Designing a minibinder against a phage gp6-like head-tail connector protein

The target is a phage gp6-like head-tail connector protein, with the sequence: MDENILQQKIDETVIALYQNREQEAMQQAKELLLIFQNMIQNQTSEQVQAAGNFALLMLRELLENYQSQDMIGMADCLLEKAVLFTQFYFQKN

The starting minibinder is: MKITKEALYEVARGELSEFAEEFGLPMPTGGPPDIEALEEYRERWRARLERLRPVREAARTSDAAAREYIALVKADLNEELRAAQ

The two are predicted to dock like this:
């Protein structure tokens, strides 16, 4: 997955969530949750050292908001944490 | 009995361990918590939301405002990362 494509997907999901496009937003959020779960499962030891607890906090918060259908909370969490997590995940030497 | 910052951290770490185990994710890592840094981060985020509230509210009904809000948040985050180096 290319970082720019993922960041664009986050942006579009945030917009859909803020604008209360429930069917579109929740489907896109579900896709992002699966992507982030896979990224966390495939982190290298170095990436885990750098970002491990942050990634778990982010995913747990996103899942909690998704399960309660808190669309504003999801959008805020995506901007607050998922943008940074994506930068850390693709950050190289 | 008084609740210490260390006791709050141990509860949160336990909850993350249970979450990671349930979803087959890597276990939490790192040493003792920096609770003051977490509290400072939460306060800075709250201040950002208050400062940007008019644009954040406009984002609910305007695609242009939503894109502006996203750009403003990302600019703040990038400034904070650069300043931390």
């Amino acid at each position: 997955m290319d970082e720019n494509i993922l960041q664009q997907k986050i942006d579009e999901t945030v917009i859909a969530l803020y604008q209360n496009r429930e069917q579109e937003a929740m489907q896109q959020a579900k896709e992002l949750l699966l992507i982030f779960q896979n990224m966390i499962q495939n982190q290298t030891s170095e990436q885990v050292q750098a970002a491990g607890n942050f990634a778990l906090l982010m995913l747990r918060e996103l899942l909690e908001n998704y399960q309660s259908q808190d669309m504003i909370g999801m959008a805020d969490c995506l901007l607050e944490k998922a943008v940074l997590f994506t930068q850390f995940y693709f950050q190289k030497n | 009995m008084k609740i210490t910052k260390e006791a709050l951290y141990e509860v949160a770490r336990g909850e993350l361990s249970e979450f990671a185990e349930e979803f087959g994710l890597p276990m939490p890592t790192g040493g003792p918590p920096d609770i003051e840094a977490l509290e400072e981060y939460r306060e800075r985020w709250r201040a950002r939301l208050e400062r940007l509230r008019p644009v954040r509210e406009a984002a609910r009904t305007s695609d242009a405002a939503a894109r502006e809000y996203i750009a403003l948040v990302k600019a703040d985050l990038n400034e904070e990362l650069r300043a931390a180096q």

Nothing here was measured at the bench: every structure and every outcome is a computed prediction.

The first variant is R67N, in helix 3 of the binder, where the arginine forms a salt bridge with the target's E12 and lies against its I15. It ranks far worse than the starting design, which remains the template for further mutations. The model can no longer place the binder with confidence, so there are no new contacts to interpret. Asparagine is short and neutral, and probably replaces neither arginine's charge nor the long aliphatic stem that covers I15.

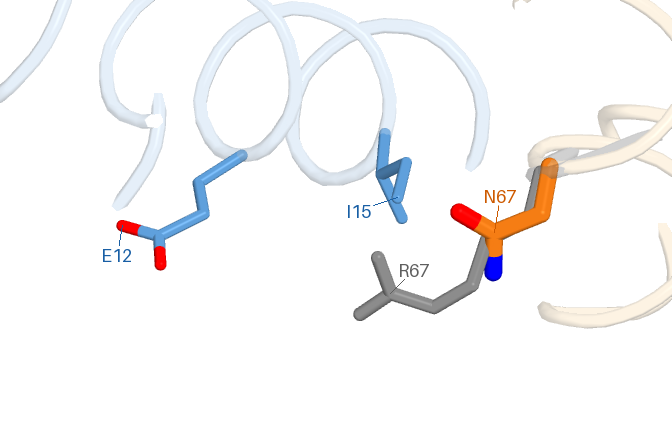
R67N beside the target's E12 and I15, with the old side chain in gray, the new one in orange and target residues in blue. Dashes in these pictures mark polar contacts in a single prediction; the description keeps to bonds found in a majority of the models.

S62A changes the loop residue just before helix 3, whose backbone hydrogen-bonds to the target's Q19. Predicted affinity decreases sharply, and the serine stays. Alanine makes the same backbone bond, so the contacts do not explain the loss. One possibility lies within the binder: a serine in this position often caps the start of a helix with its hydroxyl, which alanine lacks.

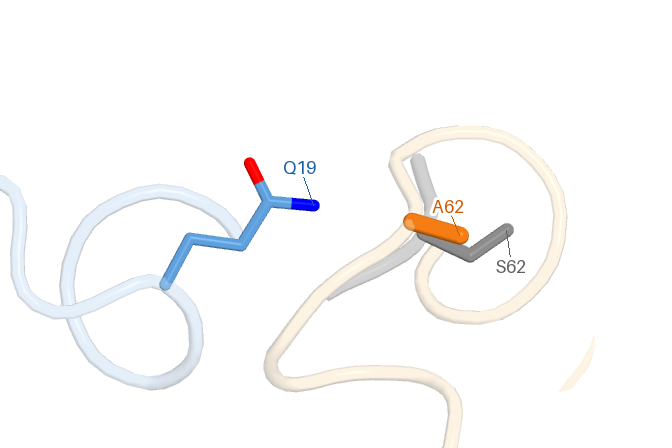
S62A, shown with the target's Q19.

V73F puts an aromatic ring in helix 3, in place of a valine that rests on the target's L79. The variant is predicted to bind more weakly and is dropped. F73 touches both L79 and E80, but binder Y41 no longer rests against E80, and binder L16 loses the target's R60. The ring may be too bulky for this spot, gaining a contact by displacing its neighbors.

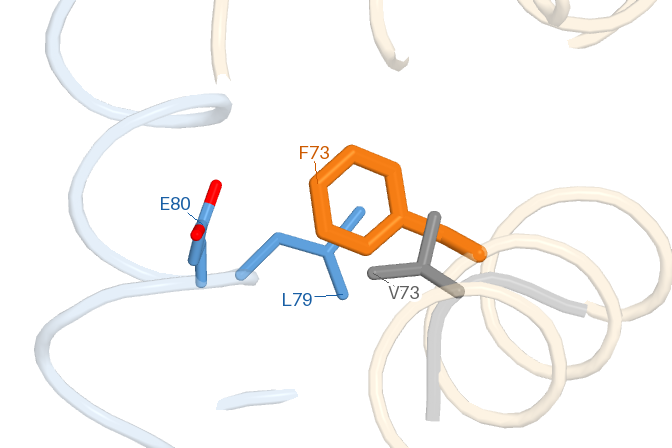
V73F with the target's L79 and E80.

One turn earlier in that helix, I70L alters a residue nestled among the target's D11, V14, I15 and L79. This mutation is predicted to impair binding, so the template keeps isoleucine. Leucine touches the same residues, and the only recognizable loss is the distant contact of binder L16 with target R60. The contacts say little here, though isoleucine's branch near the backbone may fill the site more snugly.

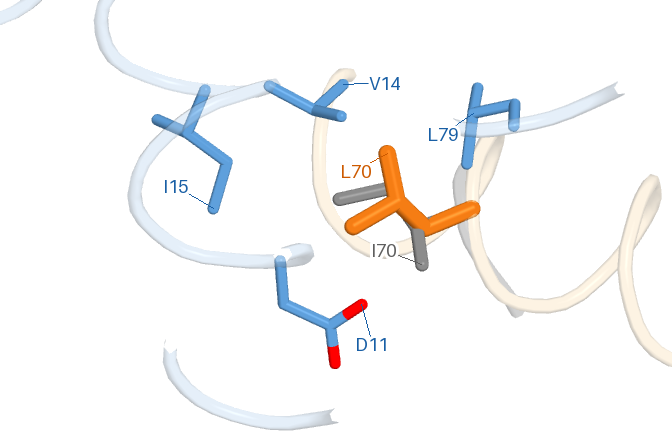
I70L among the target's D11, V14, I15 and L79.

S62L returns to the loop serine whose backbone bonds to the target's Q19. By the model, this variant is much less likely to bind, and it is discarded. Its placement on the target becomes uncertain. Since both a small and a large hydrophobic replacement fare badly, the missing hydroxyl is a likelier explanation than size alone.

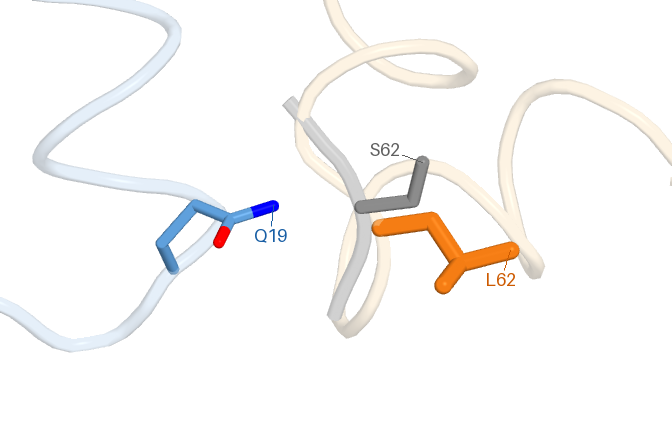
S62L next to the target's Q19.

In helix 2, W45R replaces a tryptophan that lies against the target's L79 and E80 and hydrogen-bonds to E80. Predicted affinity increases, and this variant becomes the template. R45 forms salt bridges with both D76 and E80 while its stem still lies along E80. The surroundings adjust too: binder R48 now pairs with E80, binder L77 touches E80 and binder K74 reaches L79, while binder Y41 lets go of E80. A positive side chain appears to suit this acidic patch better than a large neutral ring.

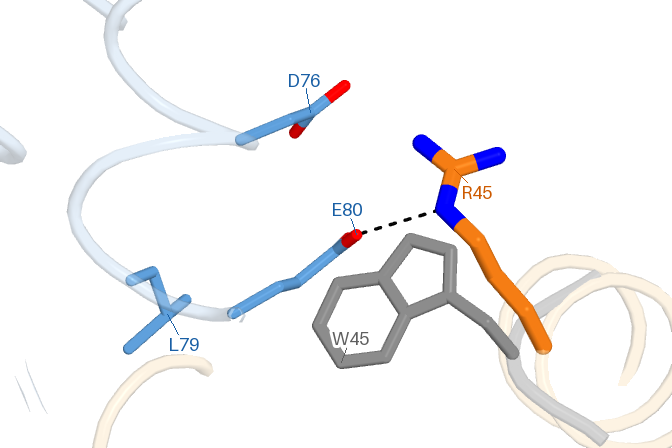
W45R with the target's D76, L79 and E80.

R45K swaps the arginine bridging the target's D76 and E80 for the other strongly basic residue. It ranks worse, and arginine is retained. Lysine keeps the salt bridge to E80 but loses D76 and the close fit along E80; binder L16 also parts from target R60. Charge alone is evidently not enough. Arginine's broad guanidinium group can probably span neighboring carboxylates in a way that lysine's compact amine cannot.

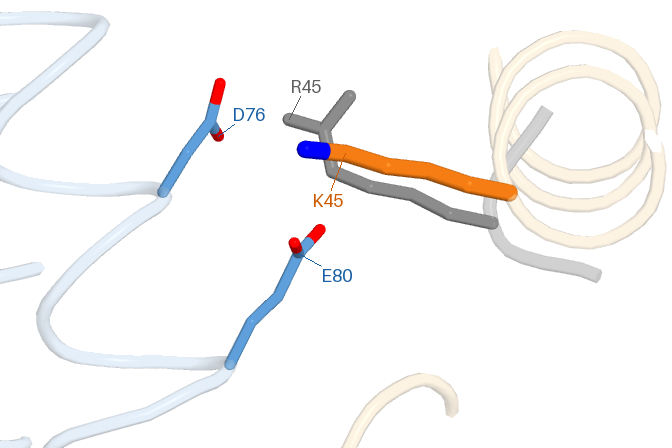
R45K with the target's D76 and E80.

I35L changes a helix 2 residue that has no consistent contact with the target. Predicted affinity is essentially unchanged, and the template stays as it is. Leucine does not engage the target either, as expected for a conservative swap away from the interface. The salt bridge from binder R67 to target E12 disappears at no apparent cost, which suggests that the earlier R67N result reflects more than the loss of that charge pair.

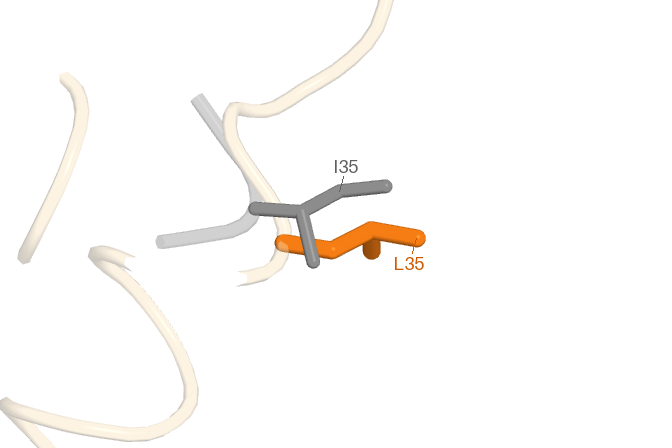
I35L, with no target residue near enough to be drawn.

T29F lies in the loop between helices 1 and 2, where the threonine's backbone hydrogen-bonds to the target's N53. The variant is predicted to bind more tightly and takes over as the template. Surprisingly, F29 makes no lasting contact with the target. Instead the binder shifts and its N-terminus engages: I3 settles against the target's Q87 and F88, and K2 hydrogen-bonds to the target's N93. Meanwhile binder E15 loses its salt bridge to target R60, and binder L16 leaves target L56 and R60. The benefit seems indirect, perhaps because the altered loop favors a different seating of helix 1.

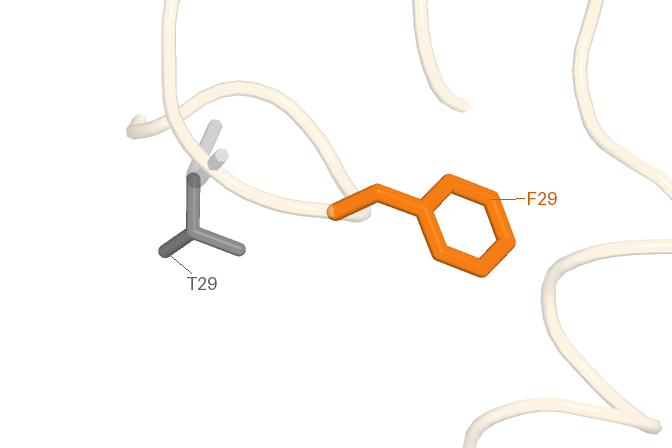
T29F, with the old binder laid onto the new pose and no target residue close enough to draw.

L8K introduces a charge into helix 1, at a leucine that now sits against the target's A51, F54 and F88. Predicted affinity decreases, so the leucine stays. K8 finds no stable partner, and the binder moves again. The contacts of binder K2 and I3 vanish, while earlier ones return, including binder E15 with target R60 and binder L16 with target L56. A charged amine is poorly suited to a patch of aromatic rings, and L8 probably anchors the newer arrangement.

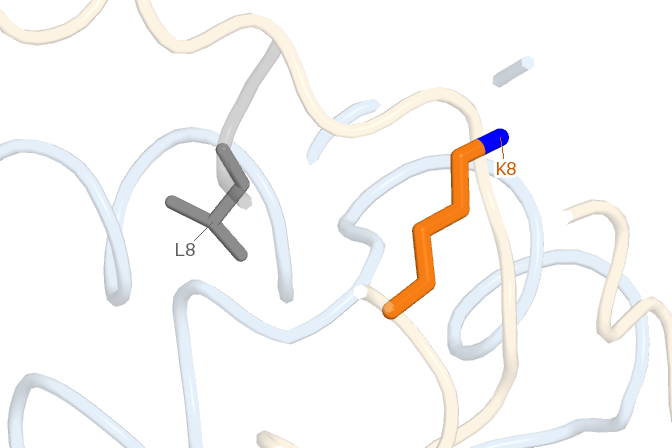
L8K, with the old binder overlaid on the new pose and no target residue within drawing range.

Near the start of helix 1, K5N replaces a lysine that only grazes the target's A50 and F88. The model rates the variant less likely to bind, and it is set aside. N5 sits more firmly against A50, but binder Y9 loses its hydrogen bonds to the backbone of target A51 and N53, and binder K2 loses target N93. Asparagine favors a helix less than lysine does, so it may disturb the positioning of these neighbors.

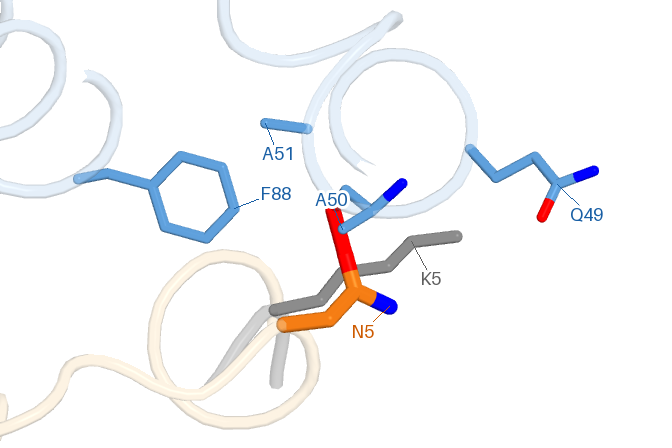
K5N with the target's Q49, A50, A51 and F88.

I3N changes the N-terminal loop, where isoleucine lies against the target's Q87 and F88 and its backbone hydrogen-bonds to the target's Q91. This variant ranks worse and is not kept. N3 has no persistent contact. Binder T4 picks up Q91 and binder K5 leans onto F88, but the binder's K2, L8 and Y9 each lose an interaction. A small polar amide is probably a poor cover for the ring of F88, leaving this end of the binder less well seated.

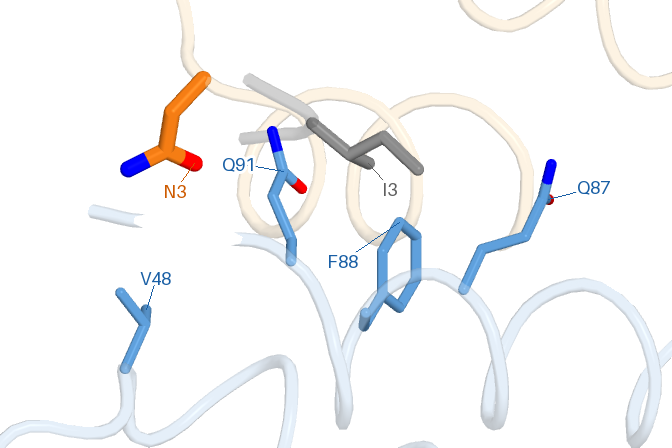
I3N with the target's V48, Q87, F88 and Q91.

I3V shortens that same isoleucine, beside the target's Q87, F88 and Q91, by one carbon. The variant ranks about level with the template, which keeps isoleucine. Valine preserves the contacts with Q87 and F88 and the backbone bond to Q91. Binder K5 moves closer to target A50 and F88, while the binder's K2, Y9 and F19 lose their respective contacts with target N93, F54 and N53. Taken with I3N, this suggests that position 3 needs a hydrophobic side chain, with some latitude in size.

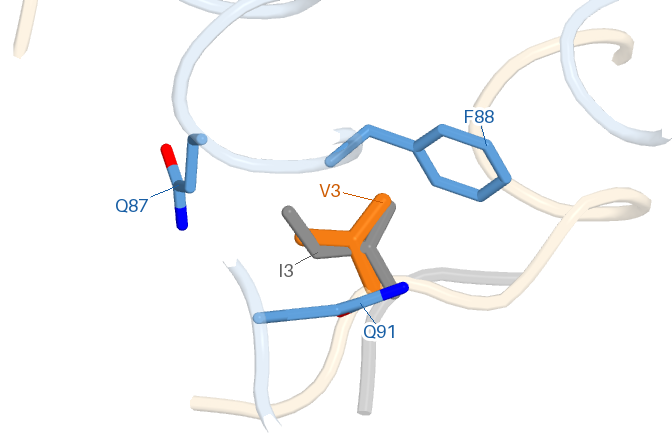
I3V with the target's Q87, F88 and Q91.

A12Y enlarges a helix 1 alanine that touches the target's F54. The mutation is predicted to improve binding and is carried into the template. Y12 keeps F54, extends to the target's K81 and L84, and hydrogen-bonds to the backbone of target E80. Binder M1 gains a backbone bond to target Q87 and binder L81 meets target L84, although the binder's L8, Y9 and S62 give up their respective contacts with target A51, F54 and Q19. Tyrosine likely fills space that alanine leaves empty, with its ring against nonpolar surface and its hydroxyl reaching a polar partner.

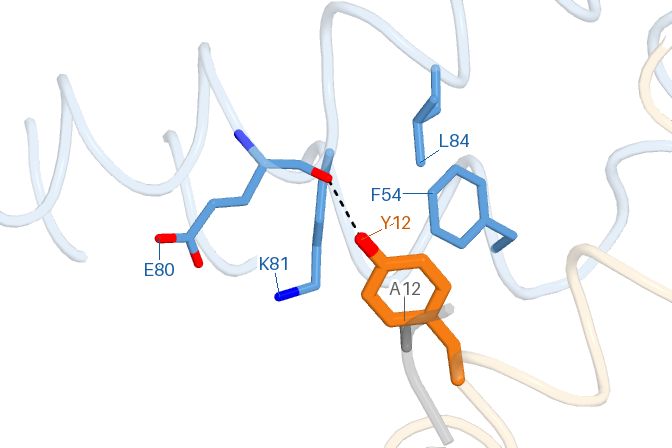
A12Y with the target's F54, E80, K81 and L84.

Y9E alters the helix 1 tyrosine that hydrogen-bonds to the backbone of the target's A51 and N53. The variant is predicted to bind far more weakly, and the tyrosine stays. E9 makes no steady interaction and the binder shifts, with its M1 and I3 coming away from the target. As with L8K, older contacts reappear, such as binder E15 with target R60. Glutamate is shorter than tyrosine and cannot donate a hydrogen bond when charged, so it probably cannot hold helix 1 against this stretch of backbone.

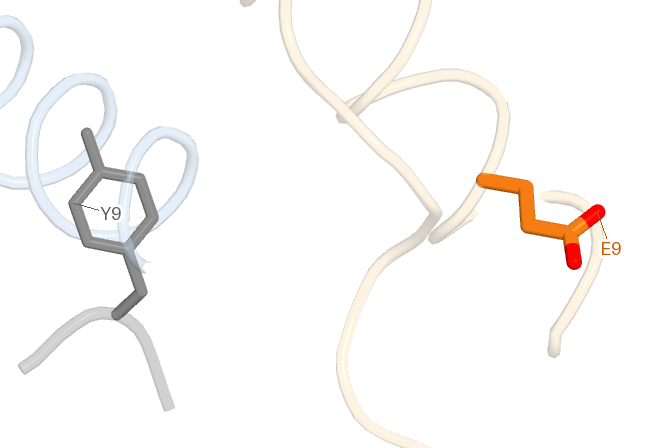
Y9E, with the old binder superimposed on the new pose and no target residue near enough to show.

R45N revisits the helix 2 arginine that pairs with the target's D76 and E80. It is predicted to impair binding, so the template is unchanged. N45 only brushes E80, and both salt bridges are gone. Asparagine has neither the charge nor the reach, consistent with arginine also outranking tryptophan and lysine here.

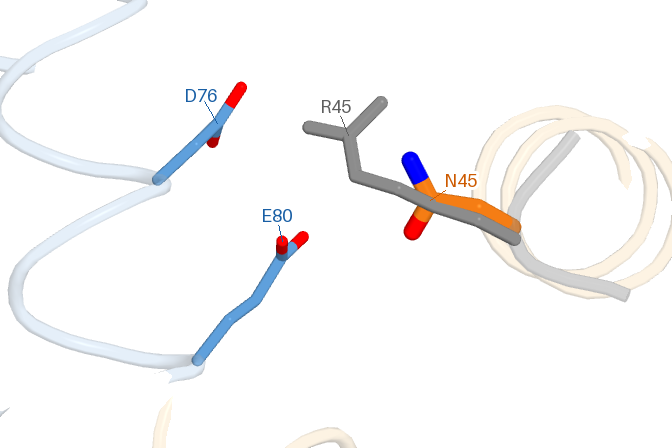
R45N with the target's D76 and E80.

At the start of helix 3, D63P replaces an aspartate that hydrogen-bonds to the target's Q19 and forms a salt bridge with its R21. The ranking hardly moves, and the mutation is not adopted. Proline trades those polar interactions for a close contact with Q19. Binder R60 gains contacts with target Y18 and I72, and binder S62 recovers its backbone bond to Q19, while binder R67 loses target E12. These changes may offset one another, and proline is generally well tolerated in the first turn of a helix.

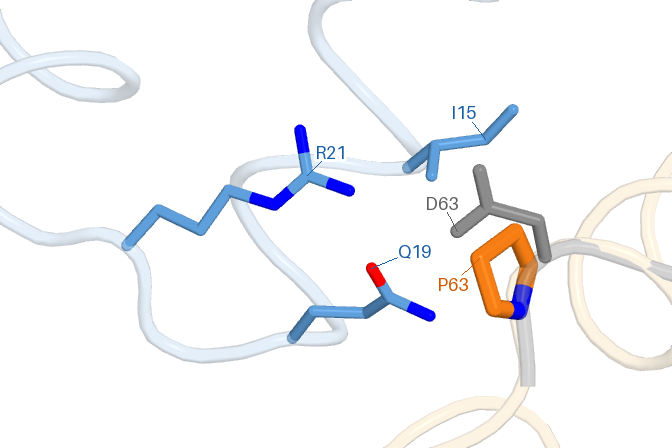
D63P with the target's I15, Q19 and R21.

The best design overall carries W45R, T29F and A12Y. It ranks far better than the starting design, and its interface is predicted with confidence. Its sequence is: MKITKEALYEVYRGELSEFAEEFGLPMPFGGPPDIEALEEYRERRRARLERLRPVREAARTSDAAAREYIALVKADLNEELRAAQ

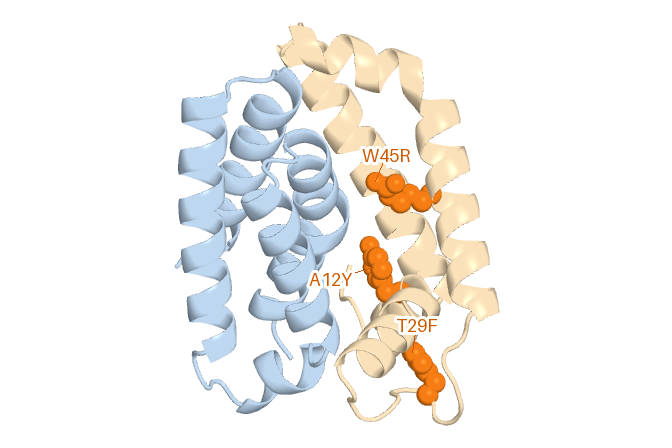
The final complex, with the target in pale blue, the binder in pale orange and the side chains that differ from the start as orange spheres.

Against this target, the predictions favor a binder that covers the hydrophobic surface around F54, L84 and F88 with helix 1 and its N-terminus. That calls for isoleucine or valine at binder position 3, leucine at 8 and tyrosine at 12, with another tyrosine at 9 to bond to the target's backbone at A51 and N53. Lysine is preferred to asparagine at 5, and phenylalanine at 29 seems to support this arrangement indirectly. The target's acidic D76 and E80 are best met by arginine at 45, accompanied by the binder's R48 and R56. Along helix 3, the model favors I70 and V73 against the target's L79, R67 over the target's I15, and serine just before the helix at 62.

The changes to avoid are those that put a polar or charged residue at binder position 3 or 8, an acid at 9, a shorter or neutral side chain at 45 or 67, a hydrophobic residue at 62 or a bulky ring at 73. Even leucine at 70 carries a predicted cost, whereas the substitutions tried at 35 and 63 make little difference.